How does a helical binder cover a sheet on which greasy side chains, charged groups and exposed backbone lie side by side? That is the problem posed by this site on protein ApaG from Alphaproteobacteria. All structures and binding effects described here are computed predictions, not measurements.

The target sequence: MTTLPYEAETEGVVVRVRPTFLDDESSPTEHRFMWAYRVEIENRGTRTLQLVTRHWRITDRDGRVQEVNGAGVVGQQPILPPGGRFEYTSGAPLSAPSGLMQGIYRMTDEQGGYLDARIPLFALDSPYDQRAPS

The starting 76-residue minibinder: MDEFVQALLNMLKEFMADSPEKRRVIERIEQIQREGSIDPDEQERVLRLAVRVFKEHGSPEARRRFWDELKRMHED

Computed backbone of the complex, before any changes:
Amino acid sequence: MTTLPYEAETEGVVVRVRPTFLDDESSPTEHRFMWAYRVEIENRGTRTLQLVTRHWRITDRDGRVQEVNGAGVVGQQPILPPGGRFEYTSGAPLSAPSGLMQGIYRMTDEQGGYLDARIPLFALDSPYDQRAPS
Amino acid sequence: MDEFVQALLNMLKEFMADSPEKRRVIERIEQIQREGSIDPDEQERVLRLAVRVFKEHGSPEARRRFWDELKRMHED
């Protein structure tokens, strides 16, 4: 089982993320930097939950902020019973060689309650964002 | 249906000029779709295939349109 480097837990819902810089798919001279990010969501709680919406904040090195709010993930609103897991990969295009991503997944239970599962803050790093250590 | 993969496929069909490279990538992605559910490794593979063919074979305009649409996919 692969351990993802970033993790957060909210009321039994564990969100794990692994970003990967896609060097071969990036065009640094055109200011086009691409990451894939893999997400694992595990419901360790006692309620059946459904992912309804995603809410991301993406901040690049140049200070550009992009907010993403949408239904589901990768076109799905997965239902996670107790012990359930869901995994997906999506892309993160930036115009800068580095940035940060964070957010929440809004999830609902069978009784009309809800839970905002935290997505861990994670770095989008690349070799093109070089700063000499001093 | 995986809407992320379908969106990438639609961009290939709409923004890229016809070529053997375009057709090969489209055929490979469509084969993955026919297999049903797409796991995260295959989602990454599709992303890489789409971005790379635009980078390596797309006109400057096709590459610009593709990149702009990728950014918009996060704005829904």

The binder's helix 3 runs from target T89 past A36 and L22 to the acidic D24 and E25, while helix 4 lies over target M34 and P93. Each variant is made from, and compared with, the best design so far, called the incumbent.

What does E75P do in the binder's tail? Predicted binding is improved, and the change is kept. The glutamate hydrogen-bonds to target Q66, whereas proline rests against target Y37, W56, I58, V68 and M101 and bonds to R54 through its backbone. Binder D76 gains a salt bridge to that arginine, although binder H74 loses some contacts. Covering a hydrophobic patch with a nonpolar ring probably outweighs the losses.

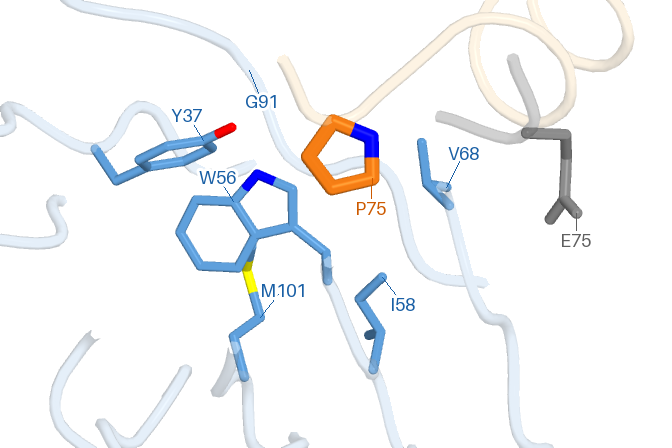
E75P near target Y37, W56, I58 and V68, with the old binder laid onto the new pose, the old side chain gray, the new one orange and target residues blue. Dashes in these pictures mark polar contacts in a single prediction; the text follows the consensus of the predictions, so the two can differ.

How does W67E in helix 4 fare? Predicted affinity falls sharply. The tryptophan lies across target R32, F33, M34 and P93, a surface that a small, charged glutamate seems ill suited to cover. The variant cannot be placed reliably, so its contacts are unknown.

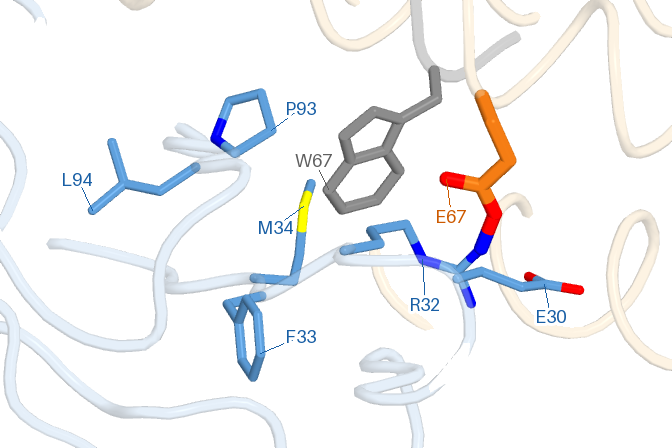
W67E beside target R32, F33, M34 and P93.

What follows from L47M + R63D + L70Q, spanning helices 3 and 4? The result is a large predicted loss. Methionine keeps the leucine's contact with target A36 but trades L22 for S90 and G91. Aspartate pairs with target R32 instead of E30, and glutamine brings a polar group against target M34. Binder helix 1 contacts also shift. Disturbed nonpolar packing is a plausible cause, but no single change can be blamed.

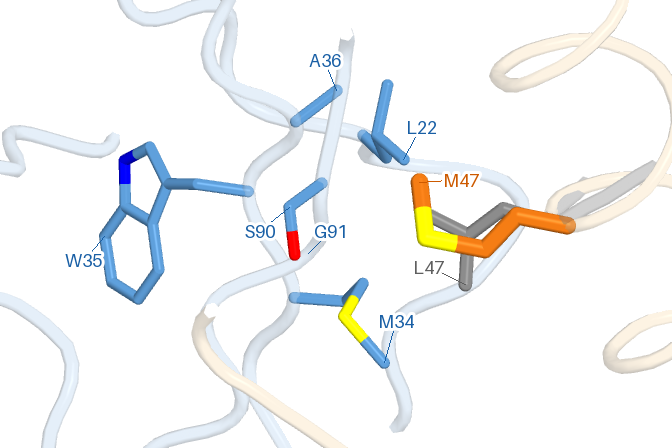
L47M among target L22, M34, A36, S90 and G91.

What is the effect of R64K in helix 4? Predicted binding is essentially unchanged, and the incumbent stays. Arginine and lysine alike only graze target R32, so little appears to be at stake.

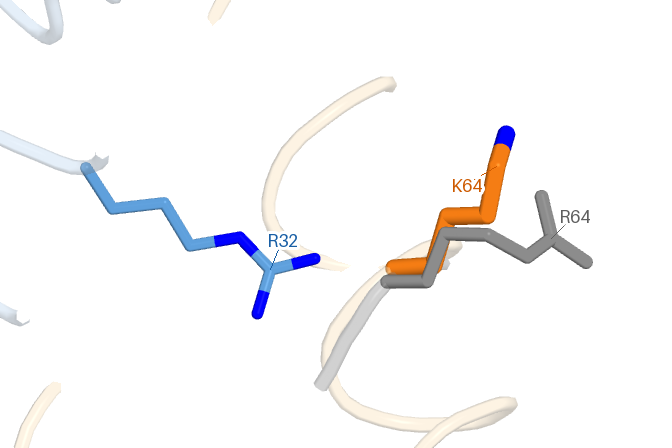
R64K with target R32.

What happens with R48G in helix 3? This variant is predicted to bind far more weakly. Arginine lies along target L22 and E25 and forms a salt bridge with the latter, which glycine hardly reaches. Losing both packing and charge pairing likely explains the drop, and glycine may also loosen the helix.

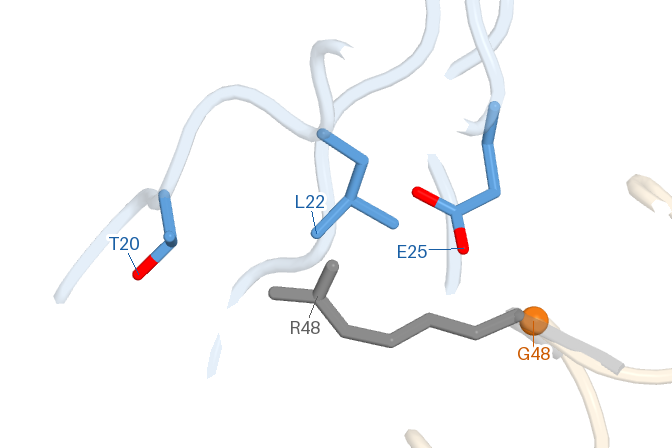
R48G near target T20, L22 and E25.

How does L47V, one position earlier, compare? Predicted binding is greatly reduced. Leucine fits against target L22 and A36, while the shorter valine merely brushes L22, M34 and G91. New contacts from binder L70 and H74 do not compensate. The position seems to need reach and shape as well as a nonpolar side chain.

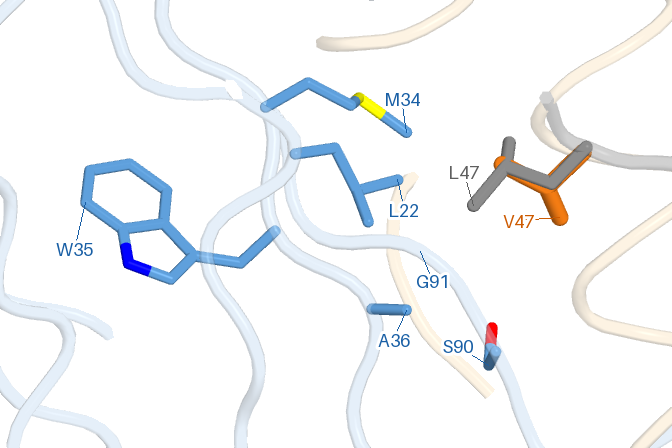
L47V facing target L22, M34, A36 and G91.

What does the charge reversal R63E do in helix 4? Predicted affinity stays about level, so the change is not adopted. Arginine pairs with target E30 but sits near the positive R32, whereas glutamate leans on R32 and pairs with it. With opposite target charges so close together, either sign can apparently find a partner.

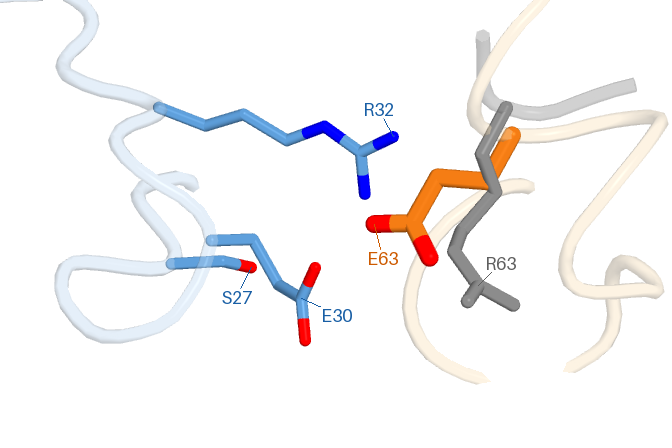
R63E beside target S27, E30 and R32.

And what of the reversal E44R in helix 3? It brings a large predicted loss. The glutamate sits against target A36 without a salt bridge, and the variant has no dependable pose. Arginine may be too bulky or unsuitably charged for this spot, but the contacts cannot settle that.

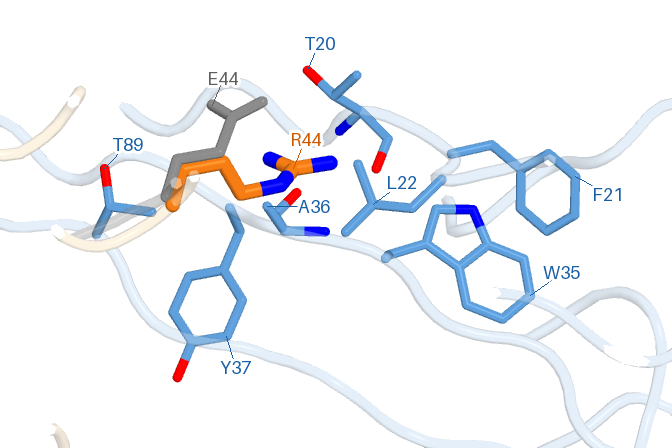
E44R near target L22, A36 and T89, with the variant laid onto the earlier design's pose.

Where does A50V in helix 3 leave the design? Predicted affinity rises, and this variant becomes the incumbent. Neither residue touches the target steadily. Elsewhere, binder E3 gains a backbone-to-backbone hydrogen bond with target V74, and binder D76 leaves target V73. Valine might adjust the packing between the binder's own helices, though no direct contact explains the gain.

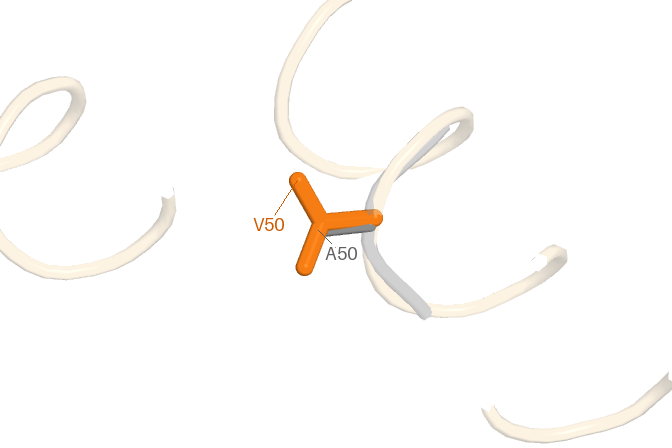
A50V, with no target residue close enough to be drawn.

What comes of R48K + K55R + R63Y in helices 3 and 4? Predicted binding is much reduced. Lysine still touches target L22 and E25 but lacks the salt bridge. Binder R55 preserves hydrogen bonds to the backbone of target D24 and S26, while tyrosine exchanges the pairing with target E30 for a hydrogen bond to S27 and contact with R32. Binder L47 also slips off target L22 and A36. A poorer seat for helix 3 may be responsible, though the changes cannot be separated.

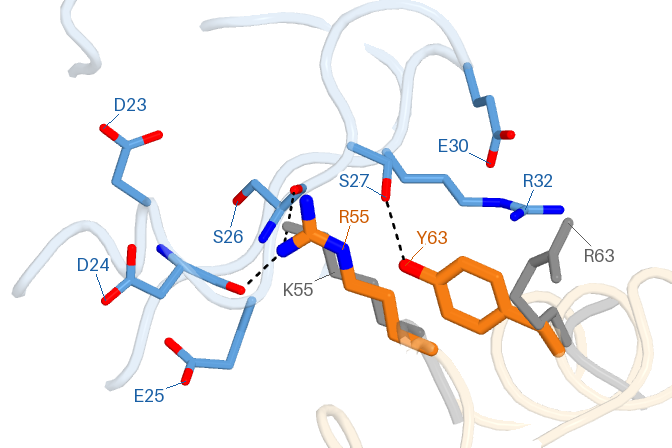
K55R + R63Y near target D24, S26, S27, E30 and R32.

How does R48V in helix 3 perform? It is predicted to bind more weakly. Valine keeps contact with target L22 and E25 but cannot form a salt bridge, and binder R52 loses its own with target D24. The loss is milder than with glycine, suggesting that packing supplies part of arginine's value and charge pairing another part.

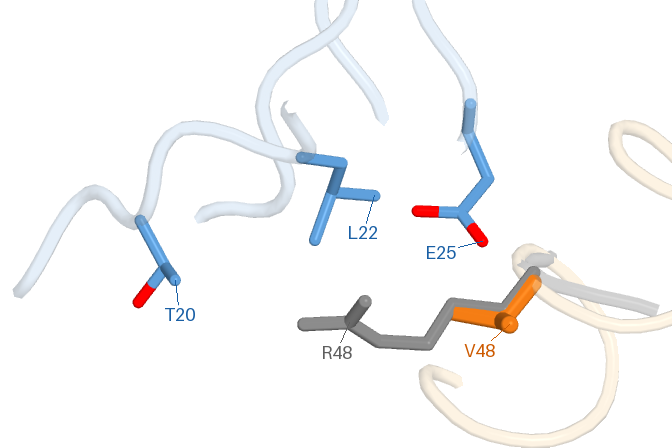
R48V alongside target T20, L22 and E25.

What does R64M do in helix 4? There is no clear predicted gain or loss, and the incumbent stands. Methionine, like lysine before it, scarcely meets target R32, so the charge at this position seems dispensable.

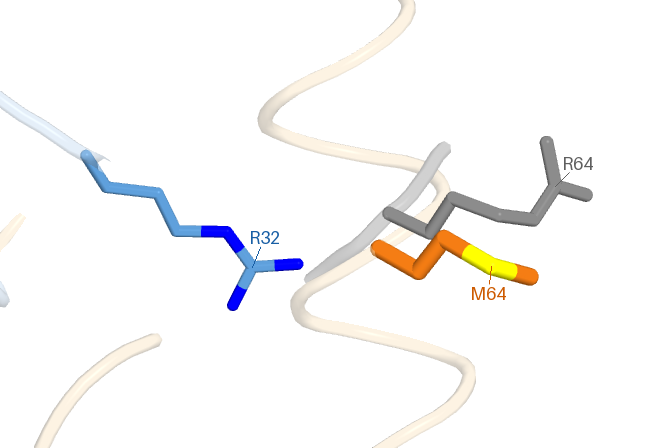
R64M with target R32.

What happens when K55R is made alone in helix 3? Predicted affinity falls. Both side chains hydrogen-bond to the backbone of target D24 and S26, but only lysine also nestles against E25. Its compact ammonium tip may fit this stretch better than arginine's broad, flat group, despite their shared charge.

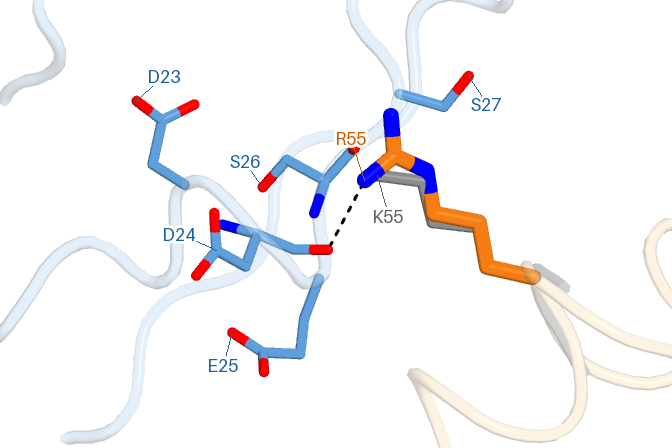
K55R beside target D24, E25 and S26.

How does D39T + R52K + H74P fare? It is predicted to bind more tightly, and all three changes carry forward. Binder loop position 39 has no lasting target contact either way. In helix 3, lysine gives up the arginine's salt bridges to target D24 and E25. In the tail, proline sits on target V68, whereas the incumbent's histidine contacts G91, A92 and P93. Binder F4 also gains contact with target G91. A stiffer tail could help, but the credit belongs to the set.

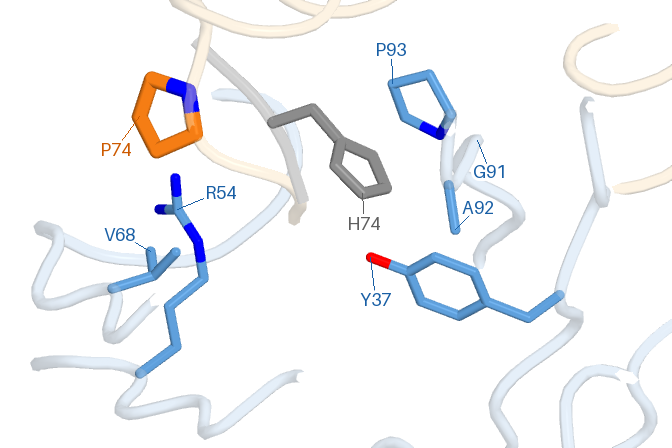
H74P among target V68, G91, A92 and P93.

What results from Q43R + R63W + P74H? Predicted binding is reduced. In helix 3, arginine retains the hydrogen bond to target T89's backbone but trades Y88 for V74. Tryptophan replaces the salt bridge to target E30 with a hydrogen bond and leans on R32, while histidine stays on target V68 and adds a backbone bond to R54. Binder E3 and F4 lose hold of target V74, perhaps crowded out by the arginine, though no change is isolated here.

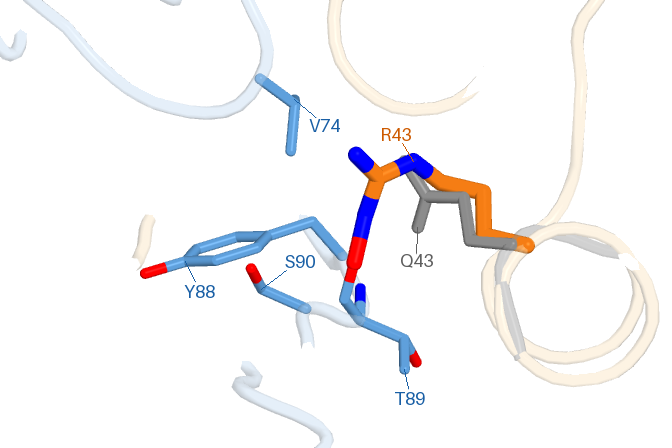
Q43R near target V74, Y88, T89 and S90.

What is the effect of P40F + Q43N + L70M in helices 3 and 4? The outcome is a predicted loss. Proline fits against target R38, E87 and Y88, of which phenylalanine keeps only R38. Asparagine still bonds to target T89's backbone but no longer reaches Y88, and methionine covers target M34 and P93 as leucine does. Binder D41 also loses its salt bridge to target R38. A looser fit at the start of helix 3 is a likely, though unproven, cause.

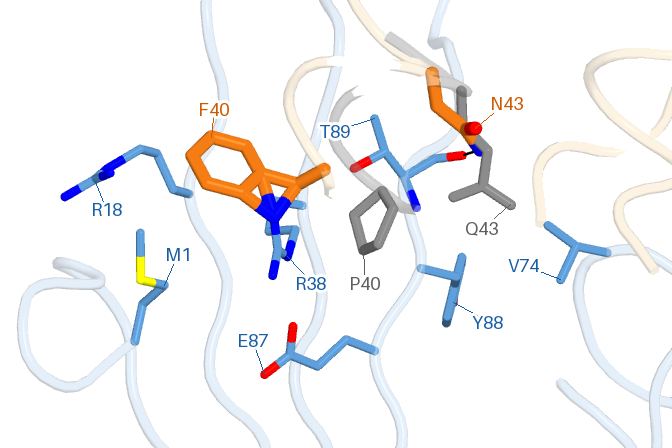
P40F + Q43N facing target R38, E87, Y88 and T89.

The best design overall carries D39T + A50V + R52K + H74P + E75P. Its interface is confidently modelled, and it is predicted to bind far more tightly than the start.

Its sequence: MDEFVQALLNMLKEFMADSPEKRRVIERIEQIQREGSITPDEQERVLRLVVKVFKEHGSPEARRRFWDELKRMPPD

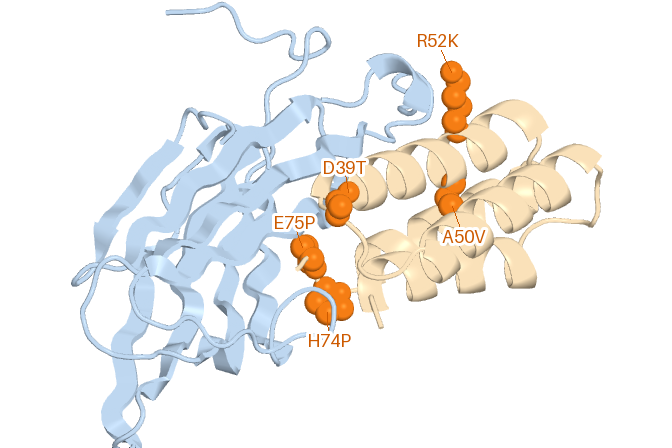
The whole final complex, with the target pale blue, the binder pale orange and side chains that differ from the start as orange spheres.

What, then, does this target want from a binder? The predictions favor a nonpolar center, with binder L47 reaching target L22, M34 and A36, and the large aromatic W67, flanked by L70, covering target M34 and P93. Along helix 3 they favor keeping binder E44 against target A36, R48 paired with target E25, and K55 bonded to the neighboring target backbone. Binder P40 and Q43 appear to suit the strand around target Y88, though that evidence comes from combined changes.

In the tail, the predictions favor proline at binder position 75, over target I58 and V68, with P74 supported only as part of a set. Valine at binder position 50 seems to help indirectly. Binder position 64 accepts lysine or methionine, and position 63 accepts either charge. The changes to avoid are those that shorten L47, make W67 acidic, put arginine at 44 or 55, or strip R48 of its reach and salt bridge.